# Design review: a minibinder against a Streptomyces ricin B lectin domain

## The starting design and how it sits

The target is a ricin B lectin domain-containing protein from an unclassified Streptomyces, and the sequence here may be just one domain of it.

Target sequence: MNRIARTAIWASALSLAGLAATAGQAQAVTGFQIQNKATGLCLAGTVDSPGHAAQIYEAPCGSSNTQRWANTKSNFVMTAGGLVSLCMSADSYGGVFTAGCGASSTWGQDWKVDSLNGSYTNFYNENKGCYLQVIGGEAACTPGWTGDSKQFRVYWG

Starting design, a 68-residue minibinder: DEEIEEGDLHKAMRDKALKIVAENPGIKFNDVFDKLLEFADGKMSKKELREFLKNIKADYGLDIKDDQ

Predicted structure:
């Protein structure tokens, strides 16, 4: 794996990936799941497609790589096996989606979580001022911190 | 049901905006606005739509050119 993360000078192109690609290695091979207390289901992302936001939804916790996440500072990165880093993001209208990880706070990718130790806790989006929630099988970001639908835990199942 | 309808409207408008921009590289803000206004079919006021488009452009990093 070549994380020649050239710091990001960004390798714009597609990046550095065009340069180097070895898997995330043992380090990035599996991630943790994010399980909702109210439903017992795990957050799963989708890969971006042109003209459509990559929605985050919940699904039975299982072995799919689309429900595996890694934490890097304030970001939660879907580890679906690509060289493209996709971050959990919130929009201004309560939408929660995956999008390319970036440095801009306008993309809603900065989450504050008190603990990643398996305890249930809130995921607070610092950019949009809302709390992660599951509503109707989909991830949303809404005001207010209370309720089991807003409680999530890191789960290594 | 009003909460559900509003959430569905915002999702539909967002998805439409993303599609318009993807299909029309270099498109200007007012042109996206006009297409969205037609799509909304009266369900969103011009003032609401302008604010919506500004926010969605920022939220998703859309490549929409300024009109000036």

However plausible they look, the structures and binding effects described here are computed, and none is measured.

The binder meets the target with helices 1 and 3. From helix 1, H10 rests against target Y93, K11 forms a salt bridge with target E138, and R14 forms another with target D91 while touching target A53. Farther along, L18 lies against target G51, H52 and A53.

From helix 3, F52, N55 and I56 gather around target Y93, with N55 also hydrogen bonding to it. Binder D59 hydrogen bonds to target S92 and pairs with target K128, although it sits close to the like charge of target D91. Binder Y60 hydrogen bonds to that same aspartate and leans on target F97.

Each step makes one mutation in the incumbent, the best design so far. Mutations always refer to the binder.

## Contacts with target Y93, H52 and E138

Step 1. If F52S is made, the binder is predicted to bind the target far worse. The phenylalanine lies against target Y93, whereas the serine variant has no reliable placement on the target. A small polar side chain probably cannot replace the ring's packing, either against the tyrosine or within the binder. The starting design remains the incumbent.

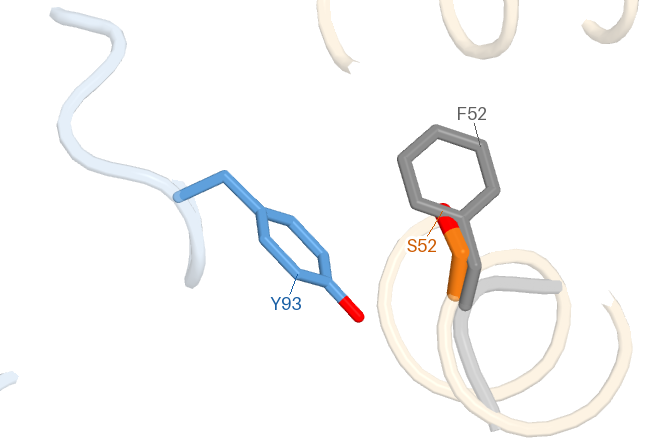
F52S is overlaid on the earlier pose beside target Y93, with the old side chain in gray, the new one in orange and the target residue in blue. Dashes in these pictures mark polar contacts in a single prediction; some don't hold up in repeat predictions, and the text doesn't count them.

Step 2. The predicted effect of L18R on binding is strongly detrimental. Leucine covers target G51, H52 and A53, and with arginine the binding arrangement becomes uncertain. That stretch offers no acidic partner, so it may accommodate a long, positive side chain poorly. L18 stays.

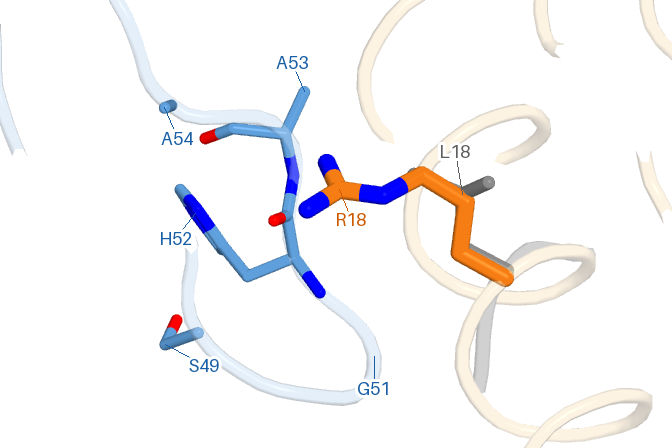
L18R is overlaid on the earlier pose near target G51, H52 and A53.

Step 3. In this model, K11R appears to leave the binder much worse at binding the target. Lysine pairs with target E138, but the arginine variant finds no convincing fit despite keeping the charge. The size or geometry of its broader tip may be the problem. K11 is retained.

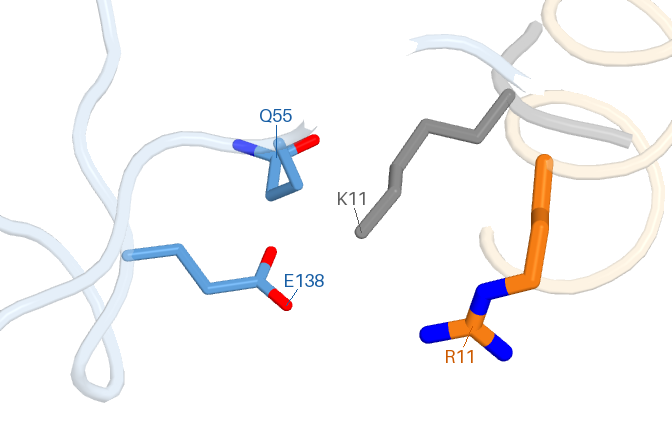
K11R is overlaid on the earlier pose with target Q55 and E138.

## The margins of helices 3 and 1

Step 4. With E51K, the modelled complex seems more tightly bound. Glutamate and lysine both only graze target Y93, so direct contacts do not explain the gain. The charge reversal might improve the electrostatics within the binder or between the two proteins. The E51K variant becomes the incumbent.

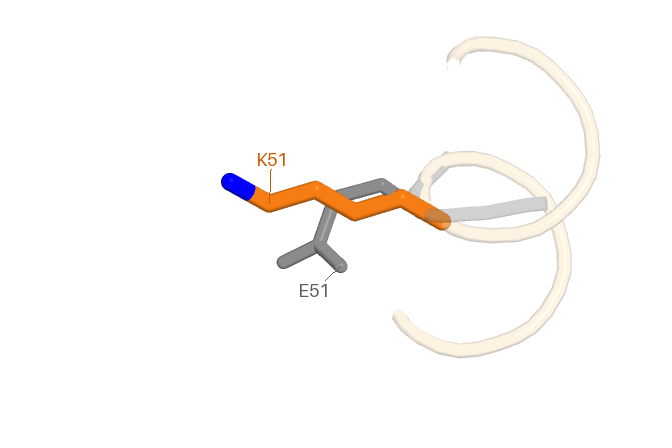
E51K is shown with no target residue close enough to be drawn.

Step 5. In the computational screen, G7Y is predicted to strengthen binding. Glycine has no steady contact, while tyrosine lies against target G94, I135 and A140, a largely nonpolar patch that plausibly suits a broad ring. Replacing glycine may also steady helix 1. The binder shifts on the target, and its L18 loses contact with target G51 and H52. G7Y joins E51K in the incumbent.

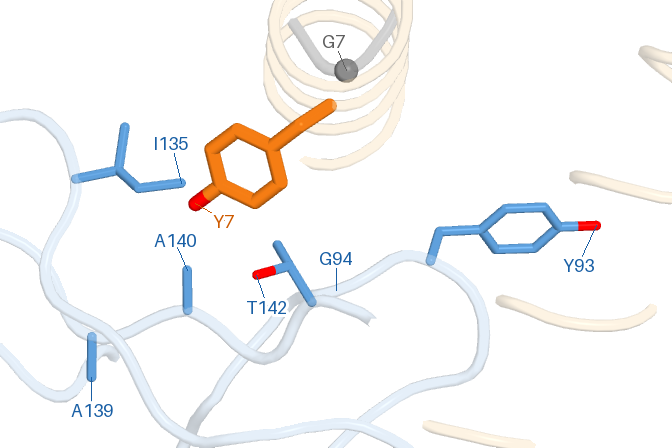
G7Y is shown among target Y93, G94, I135 and A140.

## The middle of helix 1

Step 6. If K11R is made again, now alongside G7Y/E51K, the binder is expected to bind far worse. The incumbent still has the salt bridge to target E138, and the variant again lacks a dependable pose. The same result in two backgrounds suggests a preference for lysine itself, which is kept.

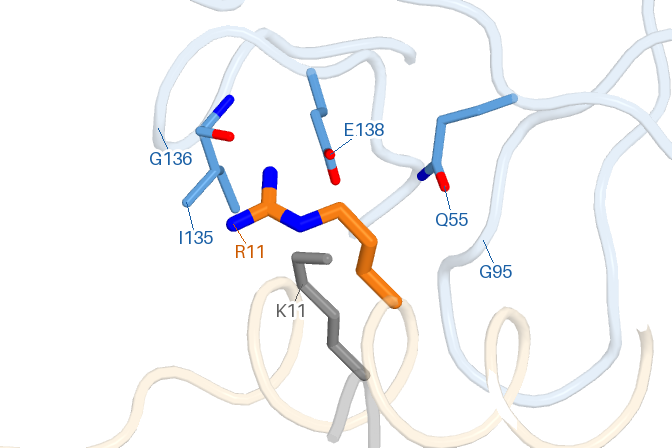
K11R is overlaid on the earlier pose near target I135, G136 and E138.

Step 7. The computed effect of H10Y on binding is severely detrimental. Histidine sits against target Y93, but the binder moves in the variant and the tyrosine meets target G51 and H52 instead. The larger ring may not fit where histidine does. The incumbent is unchanged.

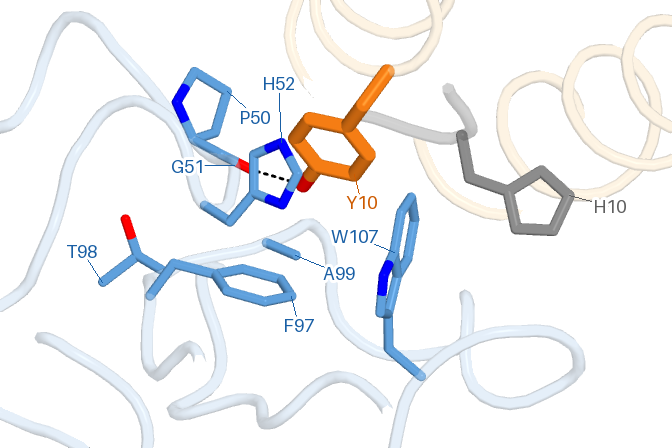
H10Y is shown near target P50, G51 and H52, with the old binder laid onto the new pose.

## The rim at target T106

Step 8. In this model, A58H appears to leave the binder about as good at binding as before. Alanine just brushes target T106 and W107, and histidine makes fuller contact with the threonine. That contact seems to be worth little, and the mutation is not carried forward.

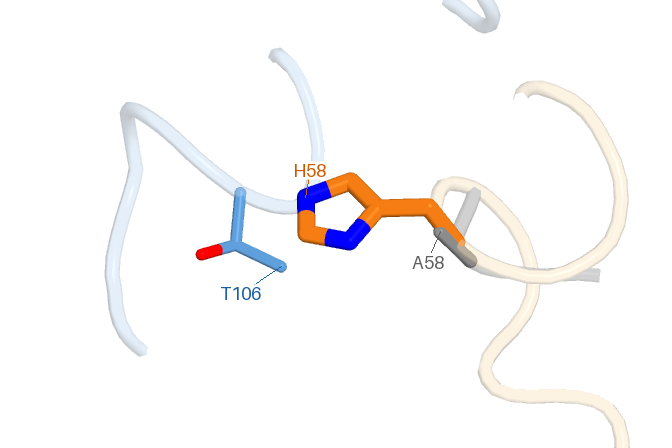
A58H is shown beside target T106.

## Around target D91

Step 9. With R14T, the predicted complex seems far more loosely bound. Arginine reaches target D91 to form a salt bridge, while the short, neutral threonine makes no lasting contact. Binder Y60 also loses its packing against target F97, so the damage appears to extend to helix 3. R14 stays.

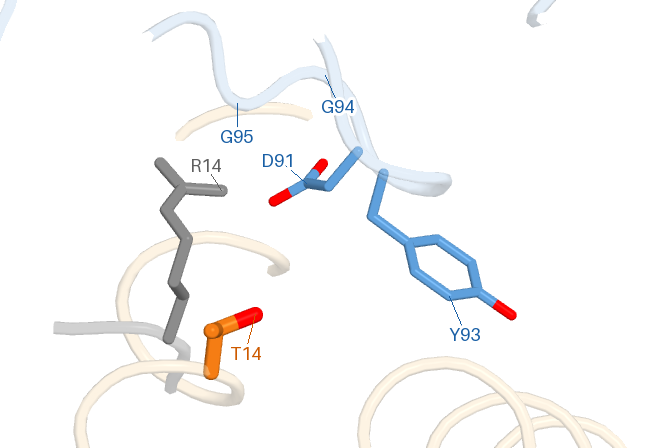
R14T is shown with target D91, Y93, G94 and G95.

Step 10. In the screen, R14S is predicted to weaken binding greatly. The variant cannot be placed with confidence. Like threonine, serine has neither the length nor the charge to pair with target D91, which supports the inference that this salt bridge is an anchor. The incumbent stands.

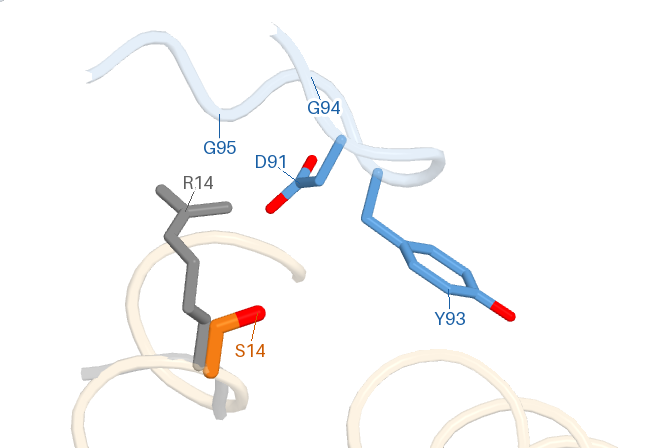
R14S is shown with target D91, Y93, G94 and G95.

Step 11. If Y60V is made, binding is expected to be much weaker. In the incumbent, tyrosine contacts target A53, D91 and F97 and hydrogen bonds to the aspartate. Valine gives no well-defined complex, probably because it supplies neither the ring nor the hydroxyl. Y60 is kept.

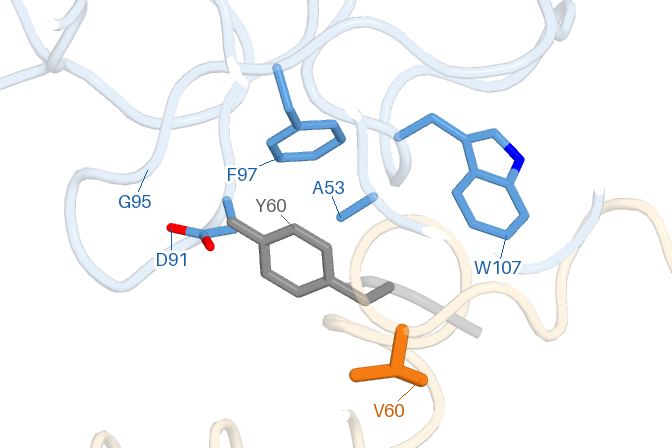
Y60V is shown among target A53, D91, F97 and W107.

Step 12. The modelled effect of Y60F on binding is strongly unfavorable. Phenylalanine preserves the packing against target A53, D91 and F97 but loses the hydrogen bond. Because the two side chains differ only by a hydroxyl, this points to the bond with target D91 as a major contribution. Tyrosine again stays.

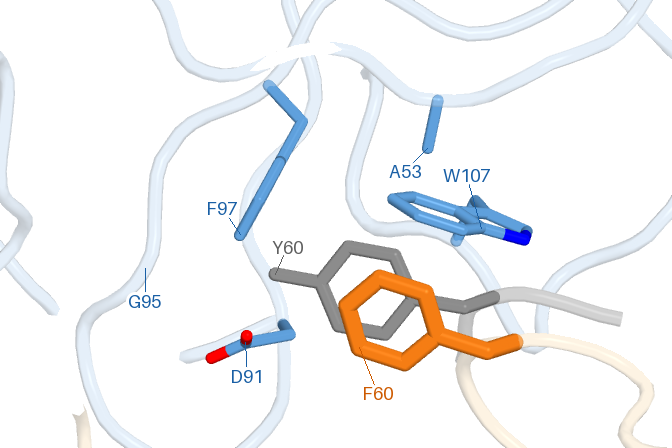
Y60F is shown among target A53, D91, F97 and W107.

## Around target G94 and Y93

Step 13. In this model, Y7E appears to make the binder far worse at binding. The ring that covers target G94, I135 and A140 is gone, and no trustworthy pose emerges. Burying a carboxylate on that nonpolar surface would likely be costly. The incumbent keeps Y7.

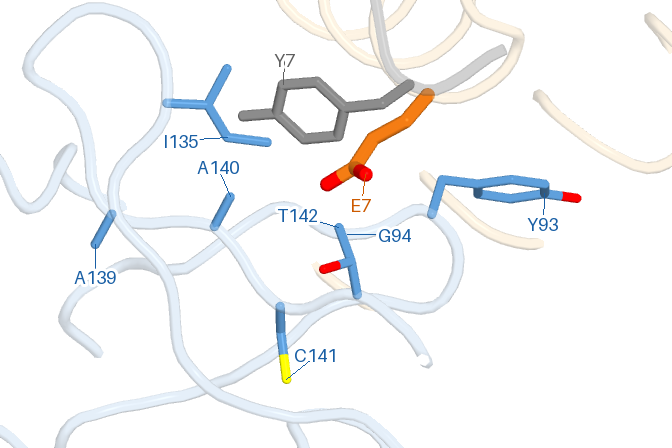
Y7E is overlaid on the earlier pose by target G94, I135 and A140.

Step 14. With I56P, the computed complex seems much more loosely bound. Isoleucine presses against target Y93, while the proline variant has no settled position. Proline lacks the backbone hydrogen bond donor that a helix uses, so it may distort helix 3 as well as change the packing. The mutation is dropped.

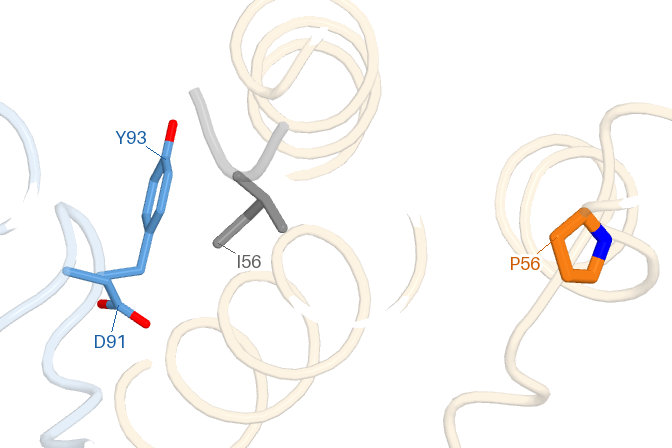
I56P is overlaid on the earlier pose beside target D91 and Y93.

Step 15. The screen predicts that H10W weakens binding sharply. Histidine contacts target Y93, and with tryptophan the docking is uncertain. Both larger aromatics tried here fare badly, which suggests limited room or a need for histidine's particular polarity. H10 remains.

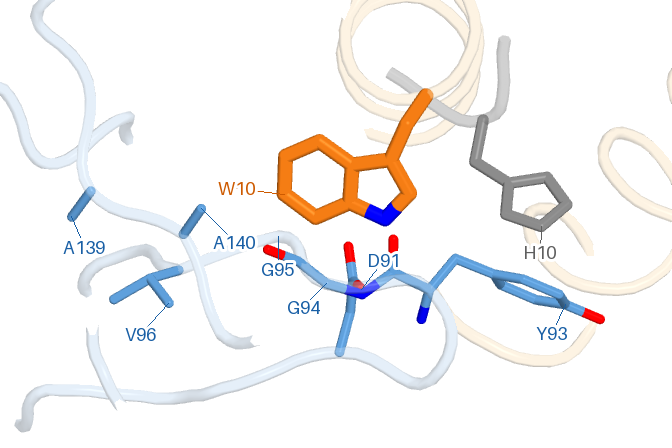
H10W is overlaid on the earlier pose near target D91, Y93, G94 and G95.

## Helix 1 along target I135 to A140

Step 16. If K11E is made, the binder is predicted to bind far less well. The salt bridge with target E138 gives way to two negative charges close together. Lost attraction and added repulsion are the likely causes, although K11R indicates that charge is only part of the requirement. Lysine stays.

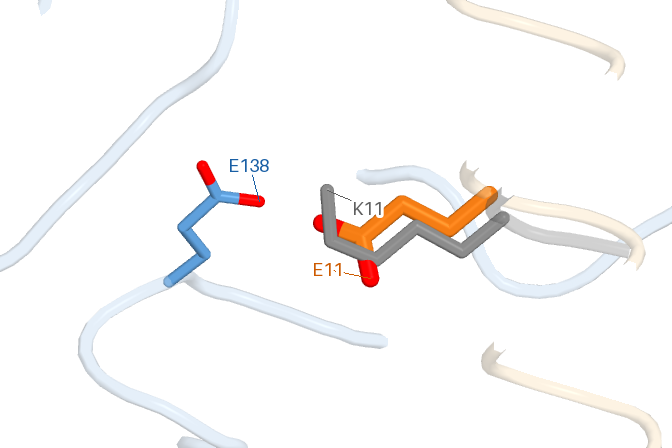
K11E is shown beside target E138.

Step 17. The predicted effect of Y7K on binding is highly detrimental. Tyrosine's contacts with target G94, I135 and A140 give way to an unresolved pose. With both charges now faring poorly here, the patch appears to prefer a broad, uncharged side chain. Y7 is retained.

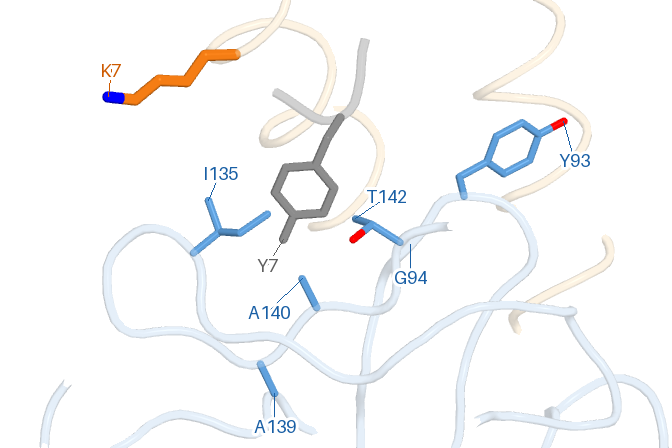
Y7K is overlaid on the earlier pose by target G94, I135 and A140.

Step 18. In this model, D8Y appears to leave the binder better at binding the target. Aspartate has no consistent contact, whereas tyrosine reaches target I135, which binder Y7 already touches. The second ring plausibly buries more of this hydrophobic side chain. D8Y is carried into the incumbent.

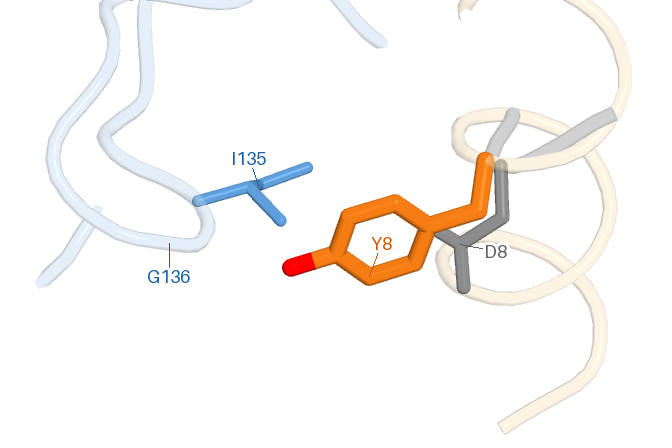
D8Y is shown with target I135 and G136.

Step 19. With E6M, the modelled complex seems far more loosely bound. The variant has no credible pose, yet glutamate makes no steady target contact, so the contacts leave the loss unexplained. An effect on the binder's fold or overall charge is possible. E6 is kept.

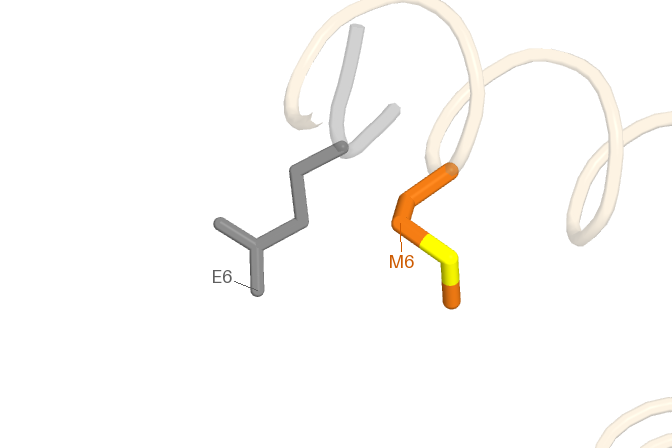
E6M is shown with no target residue near enough to be drawn.

## The whole interface

The best design overall is G7Y/D8Y/E51K, which is predicted to bind far better than the starting design.

Final sequence: DEEIEEYYLHKAMRDKALKIVAENPGIKFNDVFDKLLEFADGKMSKKELRKFLKNIKADYGLDIKDDQ

Its interface is modelled with confidence. The contacts around target Y93, D91 and E138 persist, while binder L18 no longer figures in the interface. The beginning of helix 1 is now engaged, with binder I4 joining Y7 and Y8 on target I135. Binder E3 hydrogen bonds to target T142 and the backbone of target G144, and forms a salt bridge with target K150.

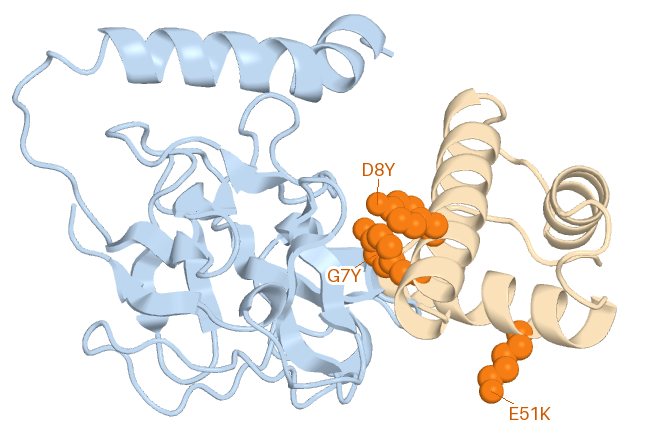
The final complex is shown with the target in pale blue, the binder in pale orange and the G7Y/D8Y/E51K side chains as orange spheres.

## What this target wants from a binder

The predictions favor specific polar partners for the two target acids. Target D91 is best served by arginine at binder position 14 and tyrosine, hydroxyl included, at 60. Target E138 is best served by lysine at 11. Around target Y93, the preferred binder residues are histidine at 10 and the hydrophobic F52 and I56. Binder E3, N55 and D59 add hydrogen bonds, but no mutation tests their importance.

The predictions also favor covering the nonpolar surface around target I135, with tyrosines at binder positions 7 and 8 each bringing a gain. Lysine is preferred to glutamate at 51, for reasons the contacts do not reveal.

They argue against a charge at binder position 7, larger rings at 10, arginine or glutamate at 11, short polar side chains at 14 or 52, and proline at 56. L18R, tested in the starting design, and E6M are also disfavored. Even conservative swaps deserve caution at the polar anchors, since K11R and Y60F both carry large predicted losses.